# Fitting a minibinder to a DUF4186 protein

The target surface is a patch of helices and loops where aromatic rings sit among polar and charged side chains. It belongs to a DUF4186 family protein from the Terrabacteria group, and a 93-residue minibinder covers it.

Target sequence, possibly a single domain: MERIRQHAEDFISKREAPAYIANDGKQTPMRGHPVFIAQHATATCCRECIRKWHKMQPGKELSQVQQEYLVDVIMTWIQKEMERH

Starting binder: SELEEVVAEAAGLSVEEYRELVRRGRARSPLSLLVITGRRGLSEEQLARIVRALARESPEDAADFVAAVAREARYLAEGRPSLREMVREVERQ

This is the structural model for those sequences.
């Protein structure tokens, strides 16, 4: 899971953290990586979802603490889906 | 509280373990409650109990939790059988 976490950190820091994102709502693919599936399922896939569901202010770069929280949500979801049954 | 008991049971945690997650900021939103509880295959009864307990504290949080359940269902249907394979493939690289 170490590699998956590194990918989640990279996706959040590059695709979600910036204060402004052109085409917000379209930056997370629907398929092709387990993190993408997790992001849609946990509403960490765009800044509007992050505002609505995780109560994080839009229009500002996400702090390191906020980024770590979002990654932890993603990783918790993936780990628990791997452990189902 | 009833909410704490219902969530902890659904998550397979003791109430103390759940309270620790809350103190660490890991279980503060309705969506994080779904993440914590949903992987054990919530029964309709468990889902209803969580929603009722949330509604007693905050009707808005109960509505958000129900919406989160619907969201998860929408996005899981397409990828769930292959998720383990995708994780293994990524970790192999």
């Amino acid at each position: 899971m170490e590699r998956i976490r590194q990918h989640a950190e990279d996706f959040i820091s590059k695709r979600e953290a910036p204060a402004y994102i052109a085409n917000d709502g379209k930056q997370t693919p629907m398929r092709g990586h387990p993190v993408f599936i997790a992001q849609h399922a946990t509403a960490t896939c765009c800044r509007e979802c992050i505002r609505k569901w995780h109560k994080m202010q839009p229009g500002k770069e996400l702090s390191q603490v906020q980024q770590e929280y979002l990654v932890d949500v993603i990783m918790t979801w993936i780990q628990k889906e791997m452990e189902r049954h | 509280s009833e909410l704490e008991e219902v969530v902890a049971e659904a998550a397979g945690l003791s109430v103390e373990e759940y309270r620790e997650l809350v103190r660490r900021g890991r279980a503060r939103s309705p969506l994080s409650l779904l993440v914590i509880t949903g992987r054990r295959g919530l029964s309709e009864e468990q889902l209803a109990r969580i929603v009722r307990a949330l509604a007693r504290e905050s009707p808005e949080d109960a509505a958000d939790f129900v919406a989160a359940v619907a969201r998860e269902a929408r996005y899981l249907a397409e990828g769930r059988p292959s998720l383990r394979e995708m994780v293994r493939e990524v970790e192999r690289q």

All structures and binding outcomes here are model predictions, so experiments might show something different. Each round makes its swaps in the binder, starting from the best design so far.

## Helix 3 and its flanking loops

Round 1. Binder I36, in helix 3, grazes target K80, while loop residue R39 rests against it. Does I36->R + R39->A raise, lower or preserve binding?

Result: It raises predicted binding, and both swaps stay. R36 lies along target D72, V73 and T76 and makes a backbone hydrogen bond with W77. A39 has no steady partner, but binder R28 and S32 gain hydrogen bonds, suggesting that the whole segment sits better.

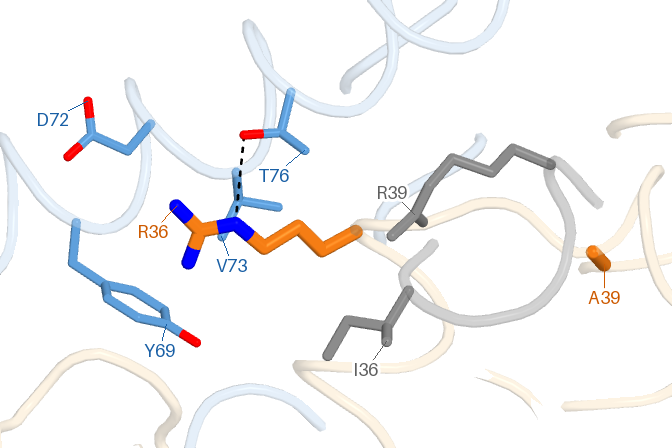
I36->R + R39->A, with old side chains gray, new ones orange, and target Y69, D72, V73 and T76 blue. Here and below, any dashes link polar atoms that lie close in one sampled model; the description keeps to bonds found in a majority of the models.

Round 2. Binder R26 brushes target Y69, and R36 lies against target D72, V73 and T76. How does R26->H + R36->E affect the thermodynamic favourability of binding?

Result: Predicted favourability falls sharply, with no reliable pose. Placing glutamate beside the target's acidic D72 may cause repulsion.

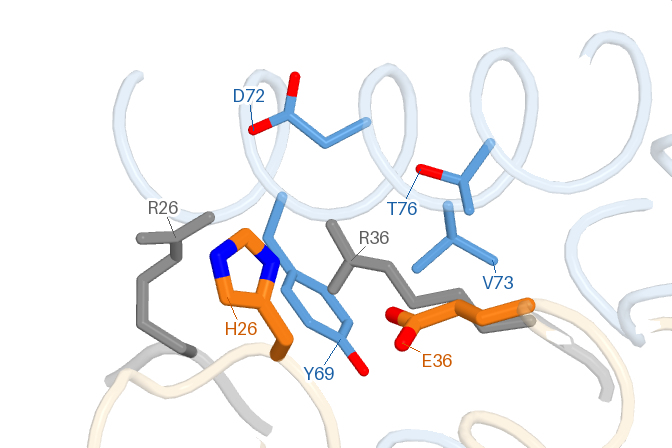
R26->H + R36->E near target Y69, D72, V73 and T76.

## Across helices 3, 5 and 6

Round 3. In helix 5, binder E72 hydrogen-bonds to target W77, and Y75 leans on target I37. Does E72->S + Y75->E make the association less stable?

Result: Yes, it is predicted to be far less stable. No dependable pose emerges; serine may be too short, and glutamate is a poor substitute for a ring beside isoleucine.

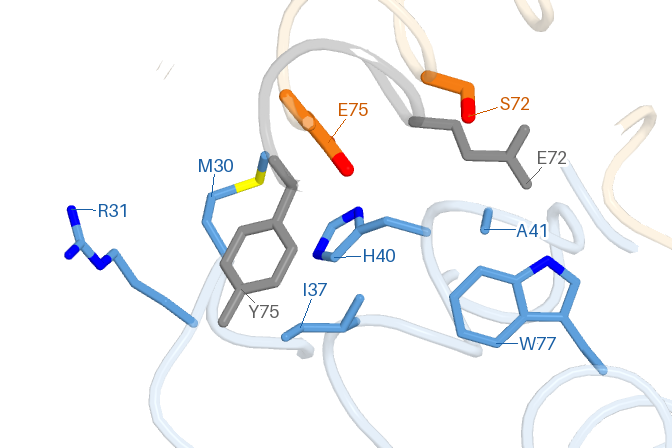
E72->S + Y75->E near target M30, I37, H40 and W77.

Round 4. Binder R36 covers target D72, V73 and T76, while E91, in helix 6, hydrogen-bonds to the target backbone from M1 to I4. Would R36->Q + E91->A leave the design binding any differently?

Result: Yes, much more weakly in the model, which cannot place it confidently. Losing arginine's reach or glutamate's hydrogen bonds could be responsible.

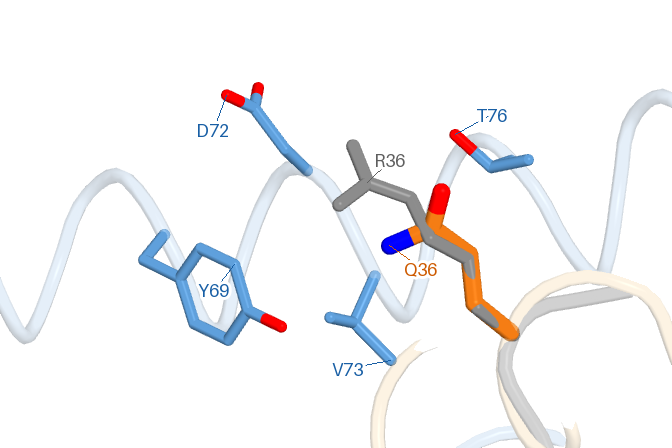
R36->Q beside target Y69, D72, V73 and T76.

## The loops around helix 3, and helix 5

Round 5. Binder S29 hydrogen-bonds to target W53's backbone, S32 bonds to target H54 and Y69, and G38 skims target W77. Does S29->I + S32->Y + G38->R compromise binding?

Result: Yes, predicted binding suffers badly, and the pose is uncertain. Every swap adds bulk, so crowding is plausible.

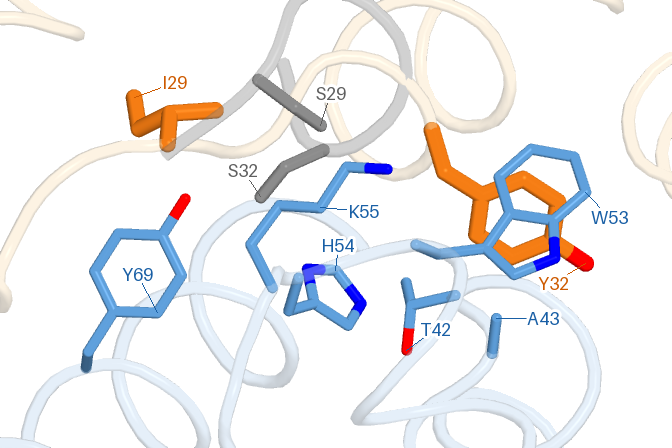
S29->I + S32->Y near target W53, H54, K55 and Y69.

Round 6. Binder R26 grazes target Y69, R28 engages target H54 through M56 and Y69, and L76 sits against target W77 and E81. Does R26->N + R28->P + L76->E raise, lower or preserve binding?

Result: It greatly lowers predicted binding, leaving no trustworthy pose. Proline may distort the loop, and the new glutamate may repel target E81.

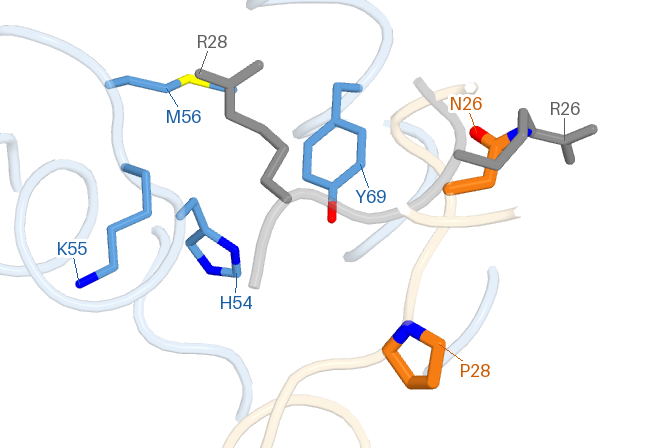
R26->N + R28->P beside target H54, K55, M56 and Y69.

Round 7. Binder S29 bonds to target W53's backbone and touches K55, while binder E72 bonds to and rests on target W77. How does S29->P + E72->D affect the favourability of binding?

Result: It goes down in the prediction. P29 keeps only the K55 contact, and D72 only the hydrogen bond. Binder R28 also loses its bonds to the backbone of target H54 and K55. These losses apparently outweigh new packing along helix 5.

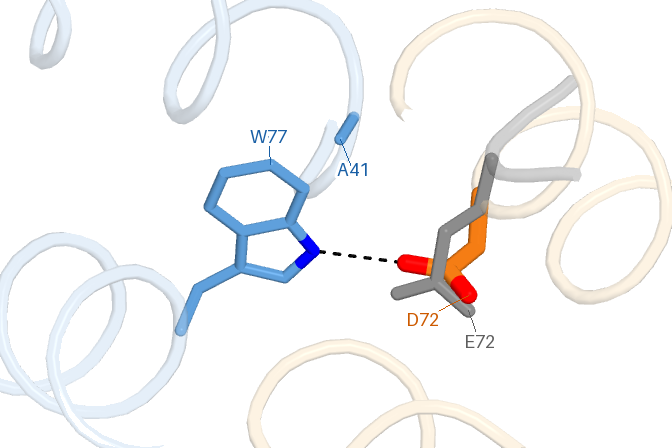
E72->D beside target A41 and W77.

Round 8. Binder R40 forms a salt bridge with target E81 and touches R84; binder D61 just reaches target K52. Does R40->Q + D61->S make the association less stable?

Result: Yes, computed stability drops steeply. There is no reliable pose to inspect, but neutral glutamine cannot keep the salt bridge, which may contribute.

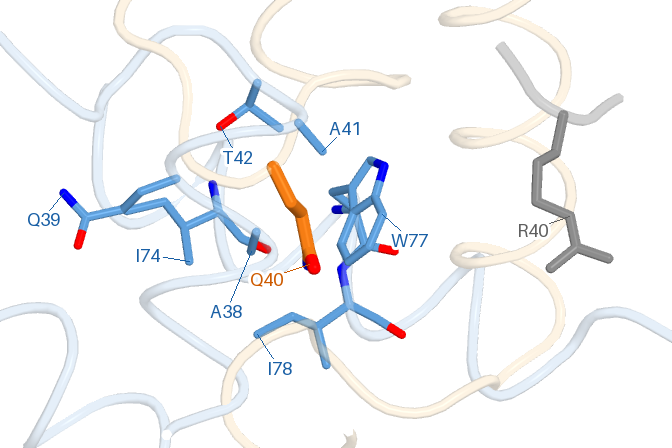
R40->Q with target A41, T42, I74, W77 and I78.

Round 9. In the loop after helix 3, binder A39 has no lasting contact and G41 brushes target R84. Would A39->L + G41->S leave the design binding any differently?

Result: Yes, it is predicted to bind more strongly, and both swaps carry forward. Neither adds a contact, but binder R36 gains a hydrogen bond to target Y69. The benefit may be indirect, through loop shape.

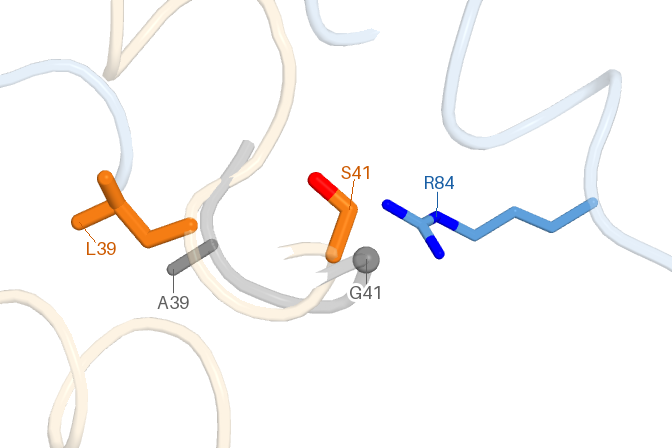
A39->L + G41->S near target R84.

Round 10. Binder A27 grazes target Y69. Binder R28 lies against target H54, M56 and Y69 and bonds to the backbone of H54 and K55. Does A27->V + R28->L compromise binding?

Result: No, predicted binding roughly matches the best design so far, which stays unchanged. V27 still only grazes Y69. L28 loses arginine's side-chain hydrogen bonds but keeps the packing and its own backbone bond to Y69, suggesting these matter more.

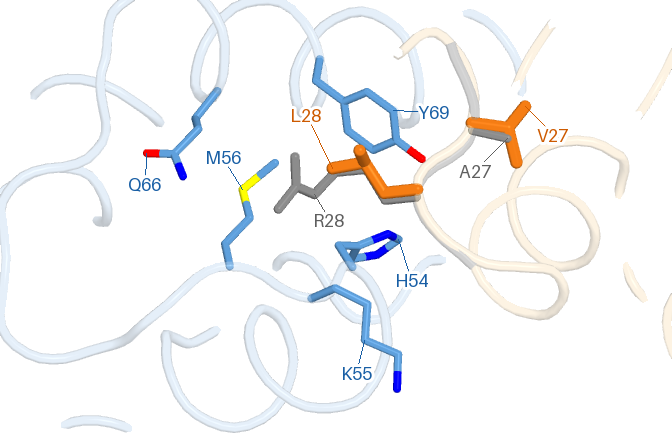
A27->V + R28->L beside target H54, K55, M56 and Y69.

Round 11. Binder V6, in helix 1, has no steady target contact, A27 skims target Y69, and V35 rests on target T42 and W53. Does V6->A + A27->V + V35->A raise, lower or preserve binding?

Result: It raises predicted binding, and all three swaps stay. Their own contacts are unchanged, while binder Y75 and P81 gain backbone hydrogen bonds to target R31. A smaller residue 35 might let the binder settle differently, but no swap can take sole credit.

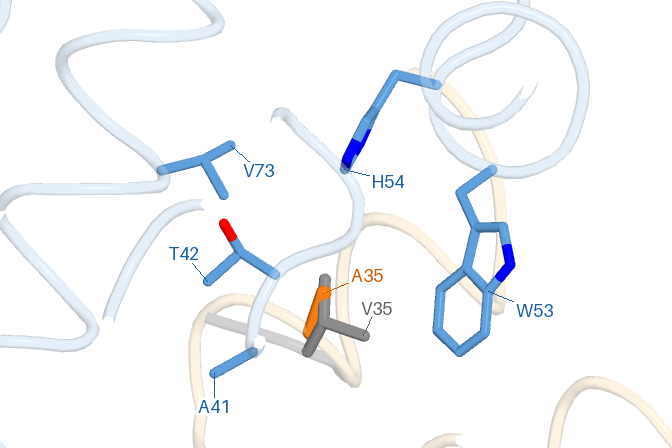
V35->A near target T42, W53 and H54.

## Helix 6 and the helix 3 region

Round 12. Binder V27 brushes target Y69, V87 nestles against target P34 and M82, and E91 bonds to the backbone of target M1, R3 and I4. How does V27->F + V87->I + E91->F affect the favourability of binding?

Result: Predicted favourability plunges, without a convincing pose. Phenylalanine cannot replace glutamate's hydrogen bonds, and the added bulk may also hurt.

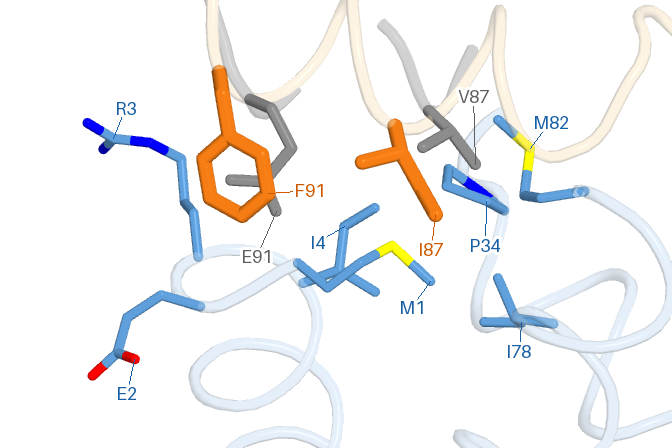
V87->I + E91->F near target M1, R3, I4, P34 and M82.

Round 13. Binder R28 engages target H54 through M56 and Y69; binder R36 bonds to Y69 and lies over target V73 and T76. Does R28->H + R36->A make the association less stable?

Result: Yes, the modelled association is much less stable. H28 retains only M56 and Y69, A36 retains only V73, and the bonds to target R31 disappear. Neither replacement seems able to span its site.

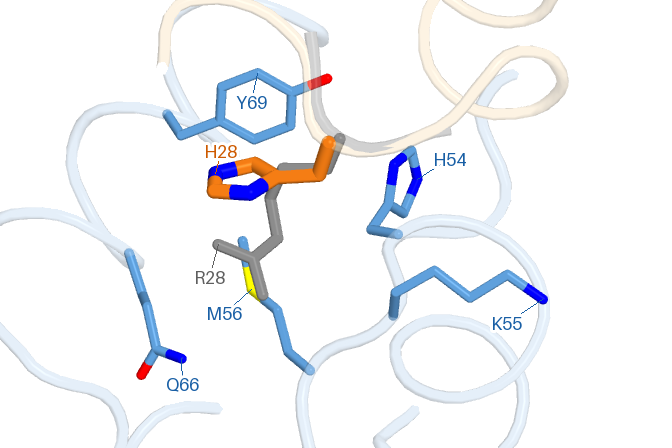
R28->H beside target H54, K55, M56 and Y69.

Round 14. Binder V87 touches target P34 and M82, and E91 holds the target's N-terminal backbone. Would V87->R + E91->Q leave the design binding any differently?

Result: Yes, it is expected to bind far more weakly. R87 gains a salt bridge with target E81, but Q91 leaves the N-terminus for target M82, and binder E72 loses target W77. Helix 6 appears to shift, at a cost that new salt bridges do not repay.

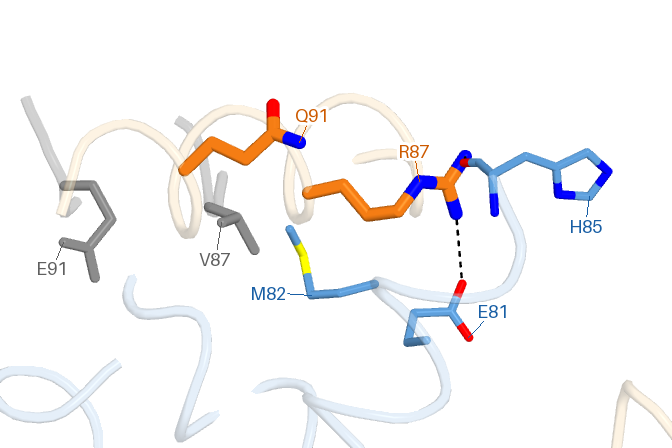
V87->R + E91->Q near target E81, M82 and H85.

Round 15. Binder S32 hydrogen-bonds with target W53, H54 and Y69, while binder R36 contacts target Y69, V73 and T76. Does S32->Y + R36->W compromise binding?

Result: Yes, severely in the prediction, and no pose is dependable. The large rings may crowd the hydrogen-bond network around target Y69.

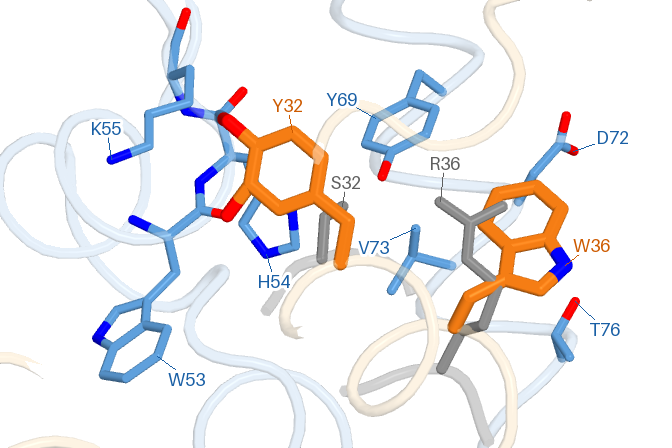
S32->Y + R36->W near target W53, H54, Y69, V73 and T76.

Round 16. Binder R36 bonds to target Y69 and covers V73 and T76; binder M86 lies across target H33, P34 and I37. Does R36->A + M86->I raise, lower or preserve binding?

Result: It lowers predicted binding substantially. A36 loses the hydrogen bond, I86 reaches only P34, and helix 5 sheds contacts too. Shorter reach at either position could explain this.

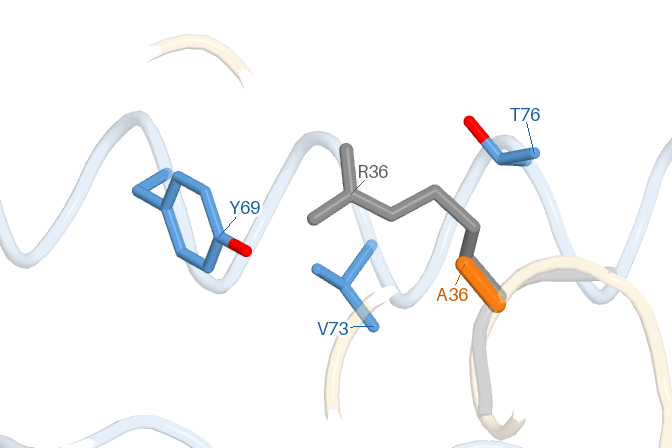
R36->A beside target Y69, V73 and T76.

## The whole interface

The best design comes from round 11, and its predicted binding is far better than the starting binder's. It carries V6->A + A27->V + V35->A + I36->R + R39->L + G41->S, and its interface is confidently modelled.

Final binder: SELEEAVAEAAGLSVEEYRELVRRGRVRSPLSLLARTGLRSLSEEQLARIVRALARESPEDAADFVAAVAREARYLAEGRPSLREMVREVERQ

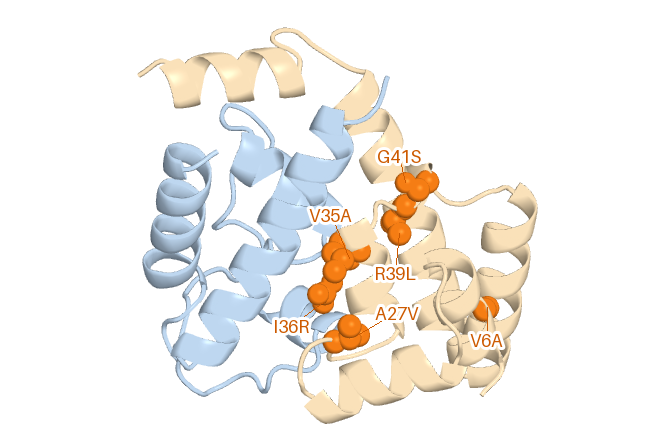
The final complex, with the target pale blue, the binder pale orange, and side chains that differ from the start as orange spheres.

What does this target want? Swaps always come in groups here, so single-position preferences are inferences.

Around helix 3, the predictions favor arginine at binder position 36, long enough to cover target V73 and T76 and bond to Y69. Every variant replacing it fares far worse. They also favor small hydrogen-bonding serines at 29 and 32, while alanine suffices at 35. Position 28 seems to need packing against target H54, M56 and Y69, which either arginine or leucine supplies.

Further along, the favored design pairs binder R40 with target E81, sets binder E72 and L76 against target W77, and lays Y75's ring on target M30 and H40. In helix 6, it keeps hydrophobic M86 and V87 around target P34, with glutamate at 91 holding the target's N-terminal backbone.

The predictions argue against bulk at binder position 32, proline at 28 or 29, new acids facing target D72 or E81, and giving up helix 6's contacts for a new salt bridge.